Researcher: The target is a phage-related protein from Desulfitobacterium hafniense: MFQIEFYNDAQGNSPIEDFLDKLDKKAATSKANRVRLKKIYEYLDILEKLGPIGEPYTKHLDGKIWELRPYSDRILFAGLIDGKFILLHHFVKKTNKTPRREIEKALTNLEDYIQRAKE

The starting binder is a nanobody: QVQLQESGGGLVQAGGSLRLSCTYSGQTFEIFHLGWFRQAPGKERETVATIIRISGRAQYADAVKGRFTISRDNAKDTVYLEMNSLKPEDTAVYYCASTFSYSASAPYDNWGQGTQVTVSS

Numbering each chain sequentially, how does it sit?

Modeller: Structures and binding outcomes here are all computed, not measured. In the binder's CDR1, T28 hydrogen-bonds to target D45 and K49, F29 rests on E42 and D45, and F32 on Y41. In CDR2, R53 forms salt bridges with target D45 and E48, R57 pairs with E17, and I54 touches I4 and E48. In CDR3, F100 lies against target L37 and K38, while S101, Y102 and S103 engage D24.

Researcher: Good or bad for predicted binding: F29K+I54A?

Modeller: Very bad. No reliable pose emerges. Binder F29 covers target E42 and D45, and I54 reaches strand residue I4. Lysine could complement those acids, but that apparently cannot offset losing a ring and trimming isoleucine together.

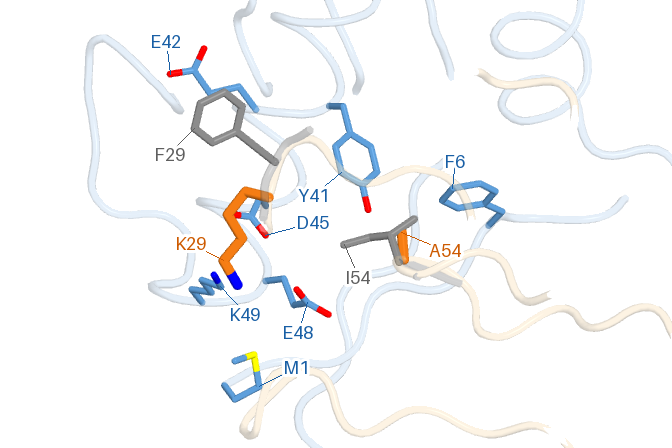
F29K+I54A on the earlier pose near target E42, D45 and E48, with old side chains gray, new ones orange and target residues blue. Dashes in these pictures mark polar contacts in a single prediction; only those that persist from model to model count as bonds in the text.

Researcher: How would you describe the predicted impact of I31F+S55T?

Modeller: Positive, and this becomes the running best. Binder S55 only grazes target I4 and F6, whereas threonine settles against F6, plausibly through its extra methyl. Binder I54 also gains target L44. Position 31 has no steady contact either way, though neither replacement is tested alone.

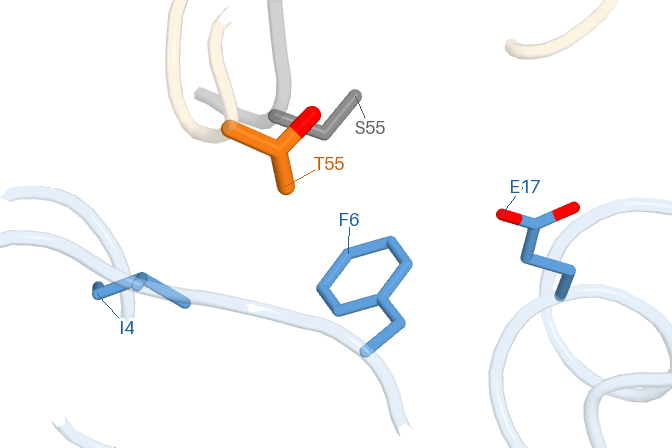
S55T beside target I4, F6 and E17.

Researcher: Statement: A58T+Y102P+S105G would impair recognition of the target. True?

Modeller: True, recognition is predicted to suffer. Binder Y102 hydrogen-bonds to target E17 and lies along L20, D21 and D24, while proline here merely brushes D24. Positions 58 and 105 make no steady contact. Binder E30 also loses its salt bridge to target K38, so the effect extends beyond CDR3.

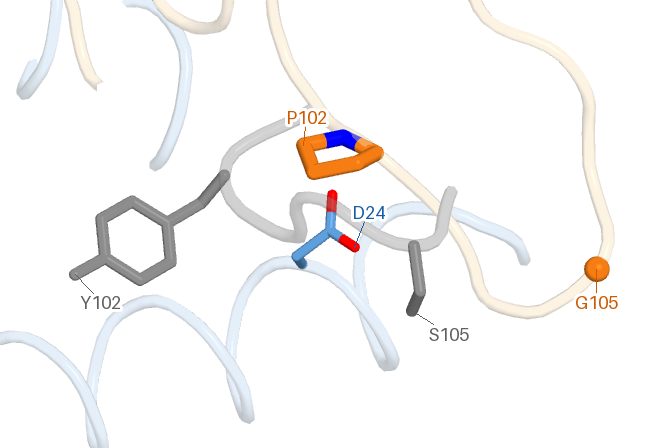
Y102P+S105G near target D24, with the old binder laid onto the new pose.

Researcher: Is F29Y+F32L predicted to be favourable or unfavourable?

Modeller: Strongly unfavourable. Binder Y29 keeps target Y41 and E42 but loses K38, and L32 keeps Y41 but loses F6. Leucine may be too short to span those aromatics, though the added hydroxyl at 29 could also matter.

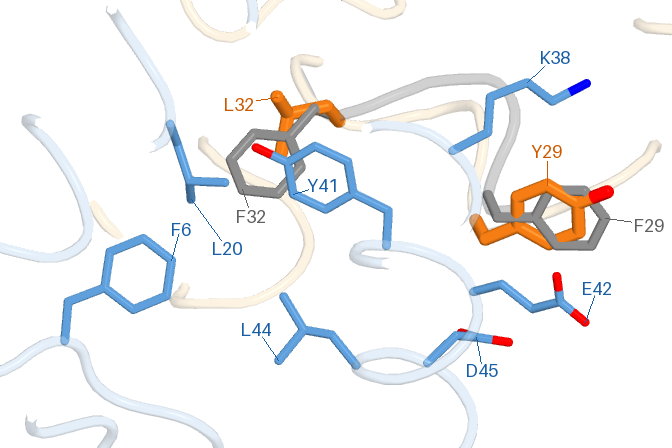
F29Y+F32L near target F6, K38, Y41 and E42.

Researcher: Is F29N+F32L+F100Y expected to bind more strongly than the running best, or more weakly?

Modeller: Much more weakly, with no dependable pose. All three binder phenylalanines surround target Y41, with F100 also covering R34, L37 and K38. Shrinking two and adding a hydroxyl to the third probably disrupts this nonpolar cluster.

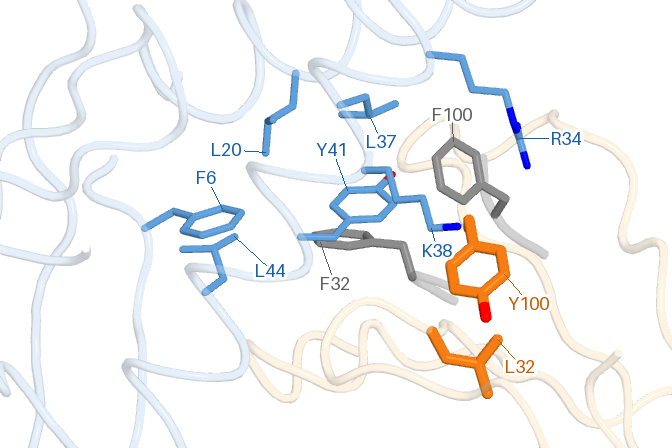
F100Y+F32L on the earlier pose, near target L37, K38 and Y41.

Researcher: Good or bad in the predictions: F31I+A58T+Y102L?

Modeller: Very bad, and the placement becomes uncertain. Only binder Y102 has steady contacts to lose, along the target helix from E17 to D24. Leucine cannot reproduce its hydrogen bond to E17, but the other replacements may act indirectly.

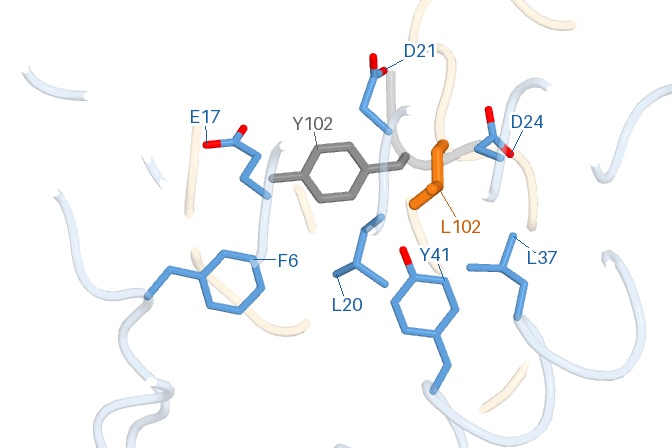
Y102L near target E17, L20, D21 and D24.

Researcher: What impact is expected from F32L+F100L+S101D?

Modeller: Sharply negative, without a trustworthy pose. Two binder rings against target Y41 disappear. Binder S101 hydrogen-bonds to target D24, so aspartate there would probably face a repelling charge.

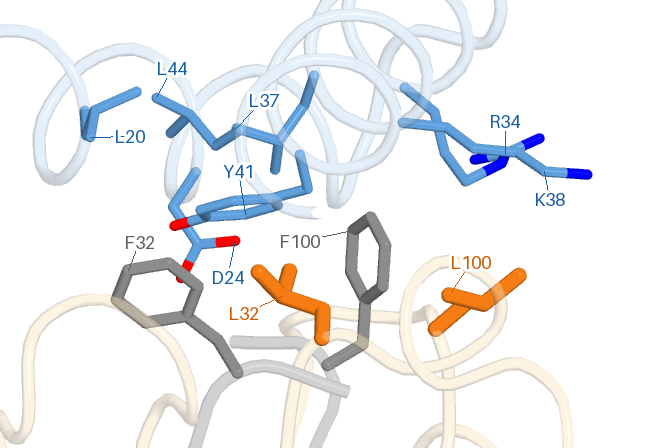
F100L+F32L near target L20, L37 and Y41.

Researcher: T28I+F29L+F32L would impair recognition. True?

Modeller: True, and severely in the prediction. Binder T28 loses its hydrogen bond to target D45, and isoleucine only skims K49. Binder L29 touches E42 and D45 but no longer K38 or Y41, and L32 loses F6. Nonpolar character alone seems insufficient here.

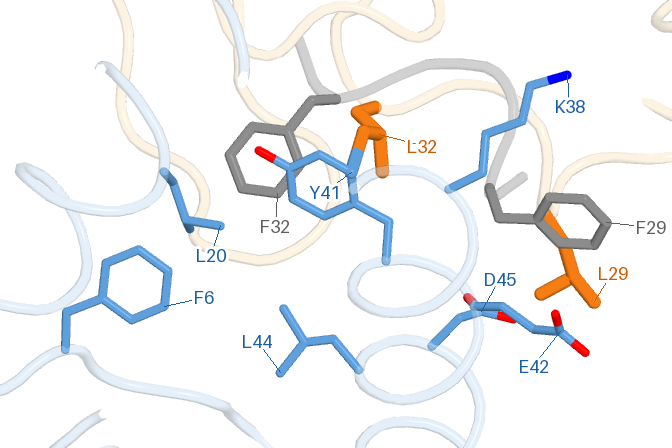
F29L+F32L near target F6, Y41, E42 and D45.

Researcher: Is E30L+F100S+S101E favourable or unfavourable for modelled binding?

Modeller: Highly unfavourable, with no convincing pose. The binder gives up E30's salt bridge to target K38 and F100's broad packing, and puts an acid beside target D24. Any of these could contribute.

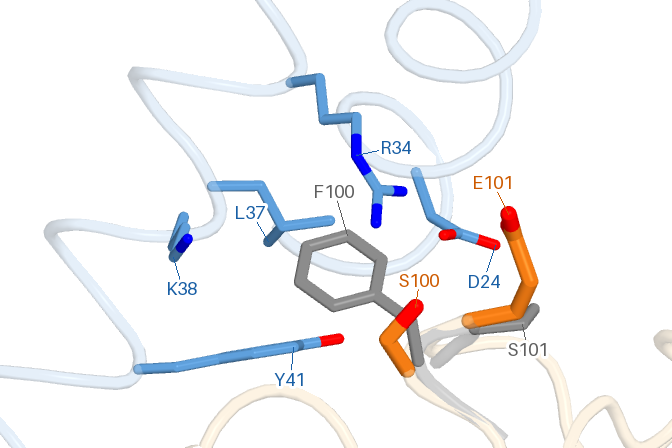
F100S+S101E on the earlier pose, near target D24, L37 and K38.

Researcher: Is F31I+Y102P+S105G a stronger or weaker predicted binder than the running best?

Modeller: Much stronger, and it becomes the running best. Binder P102 gives up tyrosine's hydrogen bonds but nestles against target L20 and D24, perhaps stiffening the loop. Binder I54 gains target F6, E30 packs against K38, and A75 reaches M1, although the T28 bond to D45 and R53 bridge to E48 go. The earlier, weaker proline variant differs only in having F31 and T58. Neither position contacts the target steadily, so contacts don't explain the reversal.

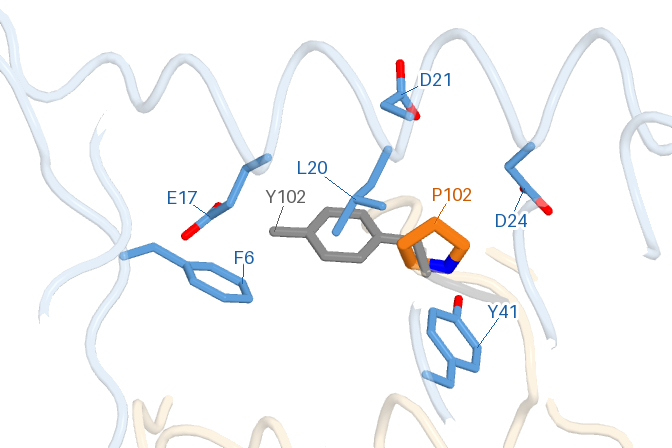
Y102P near target L20, D21 and D24.

Researcher: Good or bad for computed binding: T55G+P102F+G105S?

Modeller: Very bad. Binder F102 touches more than proline does, adding target E17 and D21, yet G55 scarcely reaches I4 and F6, and I54 loses F6 and E48. A looser hold on the strand, or altered CDR3 shape, may outweigh the gains.

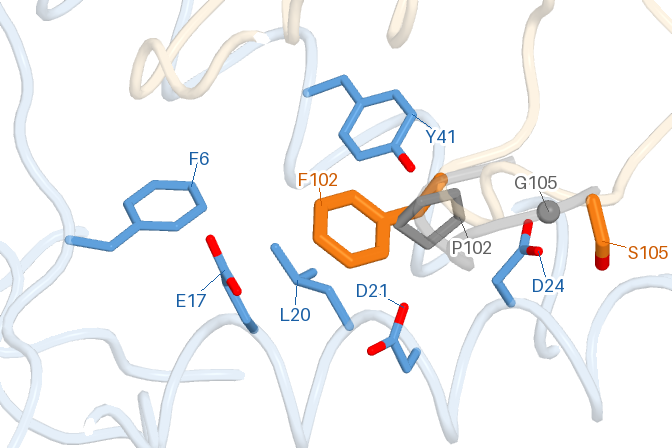
P102F+G105S near target E17, L20, D21 and D24.

Researcher: How would you describe the modelled impact of F32L+R53Y+F100L?

Modeller: Strongly negative, leaving no credible pose. Binder F32 now spans target F6, L20 and Y41. Shrinking it and F100 probably leaves gaps, while tyrosine cannot replace R53's salt bridge to target D45.

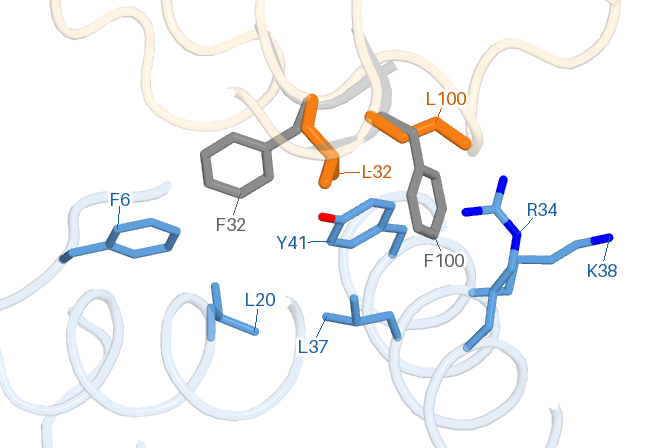
F100L+F32L on the earlier pose, near target F6, L20 and Y41.

Researcher: F32H+R53I would impair recognition. Is that true?

Modeller: True, a large loss is predicted, and the pose shifts. Binder H32 keeps target Y41 and hydrogen-bonds to D24 but leaves F6 and L20. Binder I53 finds no steady partner, and I54 and T55 leave target I4. New polar contacts apparently cannot replace the lost packing and salt bridge.

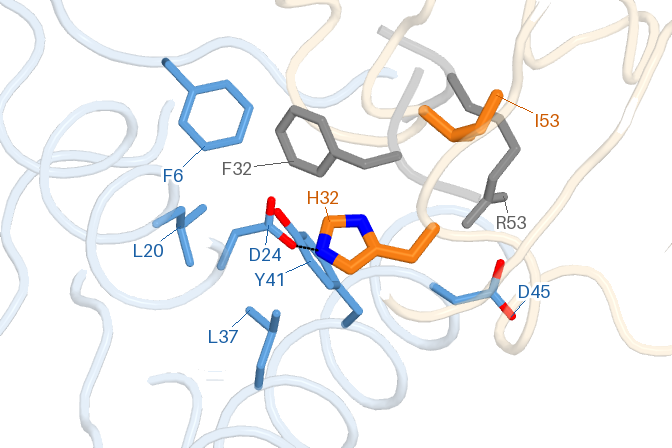
F32H+R53I near target D24, Y41 and D45.

Researcher: Is F29L+T55I expected to be favourable or unfavourable?

Modeller: Unfavourable. Binder L29 still touches target E42 and D45, and I55 still touches I4 and F6. However, neighbouring I54 loses both strand residues, so the bulkier side chain at 55 may crowd it away.

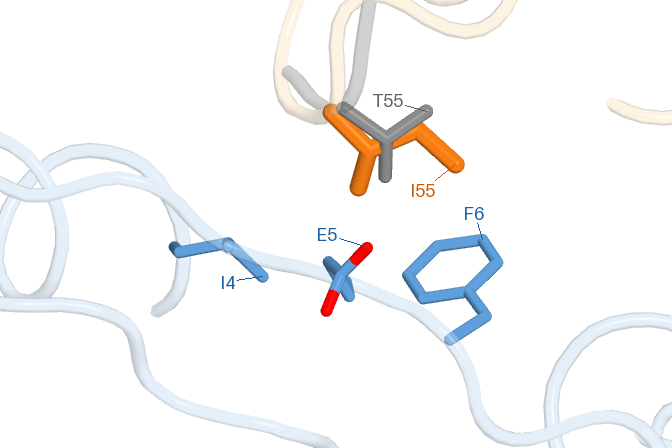
T55I beside target I4, E5 and F6.

Researcher: Stronger or weaker than the running best, as modelled: I52Y+I54K?

Modeller: Far weaker, with no settled pose. Binder I54 sits among target I4, F6, L44 and E48. Lysine might pair with E48 but would bring charge into a largely nonpolar patch. Binder I52 hardly reaches target E17, and tyrosine's fit there is unclear.

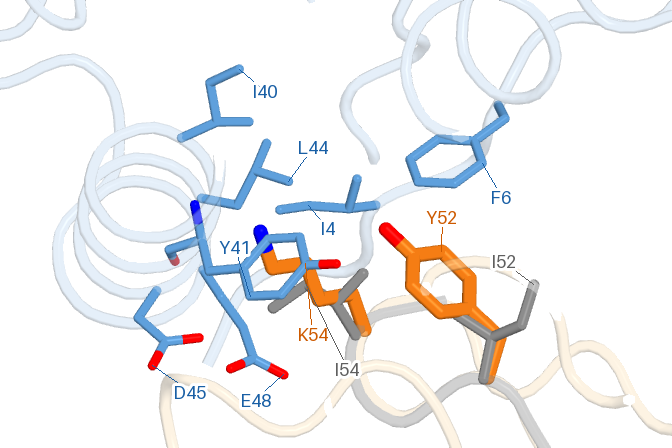
I54K+I52Y on the earlier pose, near target I4, F6, L44 and E48.

Researcher: Good or bad for predicted binding: F32M+S101Y?

Modeller: Very bad, and the binder moves. Its M32 retains only target Y41. Its Y101 abandons D24 for A27 and R34, hydrogen-bonding to the latter's backbone, while I54 and T55 lose I4. Tyrosine may be too large for serine's place.

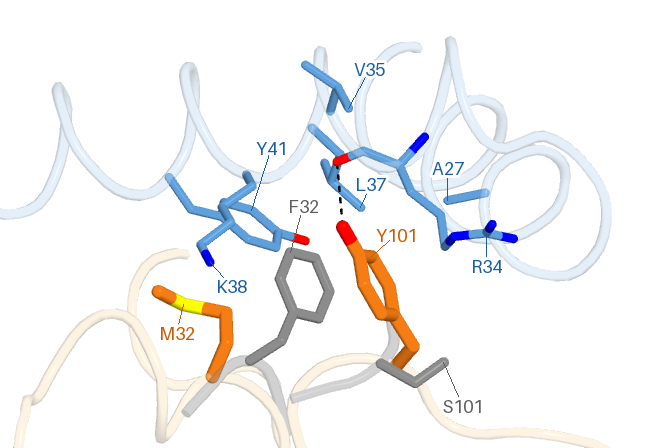
S101Y+F32M near target A27, R34 and Y41, with the old binder laid onto the new pose.

Researcher: What is the likely impact of E30K+I54F?

Modeller: Heavily negative in the prediction, with no reliable placement. Lysine at binder position 30 turns the attraction to target K38 into probable repulsion. Phenylalanine at 54 stays nonpolar but may not fit between target I4, F6 and L44.

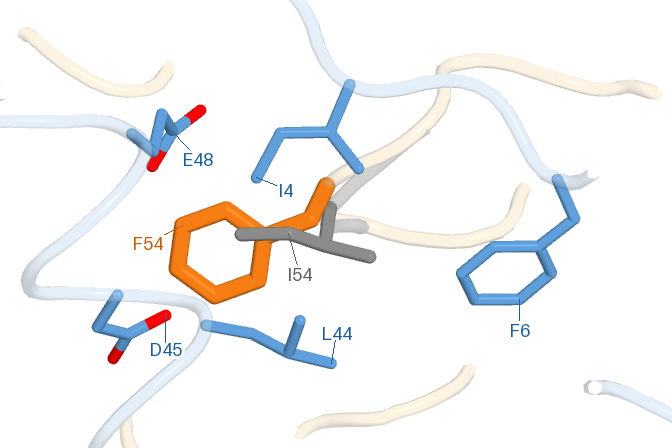
I54F on the earlier pose, near target I4, F6 and L44.

Researcher: Statement: E30K+F100L would impair recognition. True?

Modeller: True, greatly so in the model, and the pose shifts. Binder K30 loses target K38 and finds no steady substitute. Binder L100 retains Y41 packing but loses R34, L37, K38 and the backbone hydrogen bond. Both changes plausibly loosen the grip on this helix.

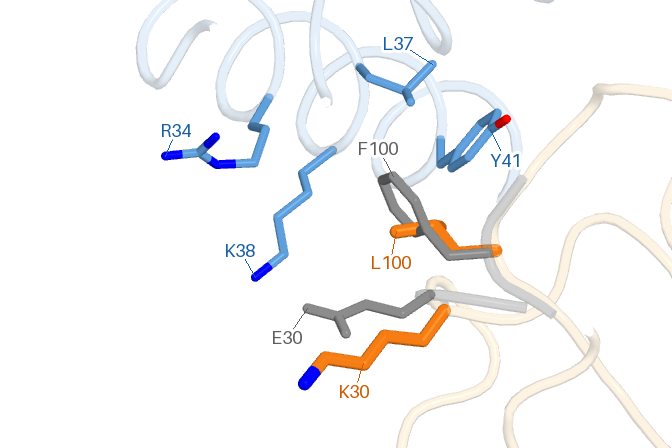
F100L+E30K near target R34, L37, K38 and Y41.

Researcher: Which design is best overall?

Modeller: The one carrying S55T+Y102P+S105G, with isoleucine restored at 31. It has a confident modelled interface and is predicted to bind far better than the start: QVQLQESGGGLVQAGGSLRLSCTYSGQTFEIFHLGWFRQAPGKERETVATIIRITGRAQYADAVKGRFTISRDNAKDTVYLEMNSLKPEDTAVYYCASTFSPSAGAPYDNWGQGTQVTVSS

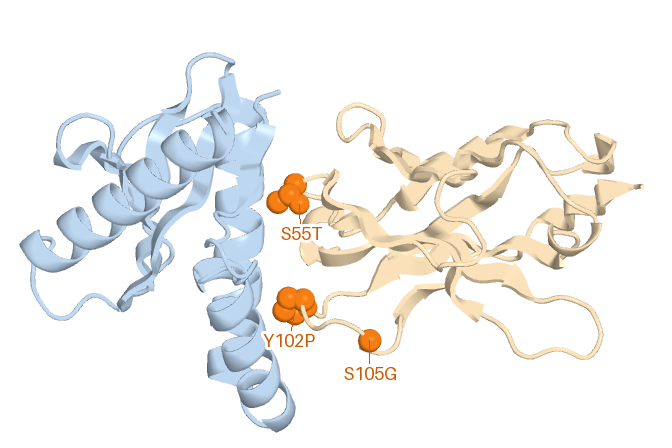
The final complex, with the target pale blue, the binder pale orange and side chains differing from the start as orange spheres.

Researcher: What does this target want from a binder?

Modeller: The predictions favour phenylalanines at binder positions 32 and 100, flanking target Y41, and at 29, against E42 and D45. They favour I54 and compact T55 on the strand at target I4 and F6, and complementary charges: binder E30 with target K38, R53 with D45, and R57 with E17. Near target D24, they favour serines at 101 and 103 for hydrogen bonding, with P102 in the company of I31, A58 and G105.

They discourage replacing those rings, reversing the charge at 30, removing it at 53, placing acids or bulk at 101, and moving away from isoleucine at 54 or threonine at 55. Since the replacements all come in combinations, these preferences for individual positions remain inferences.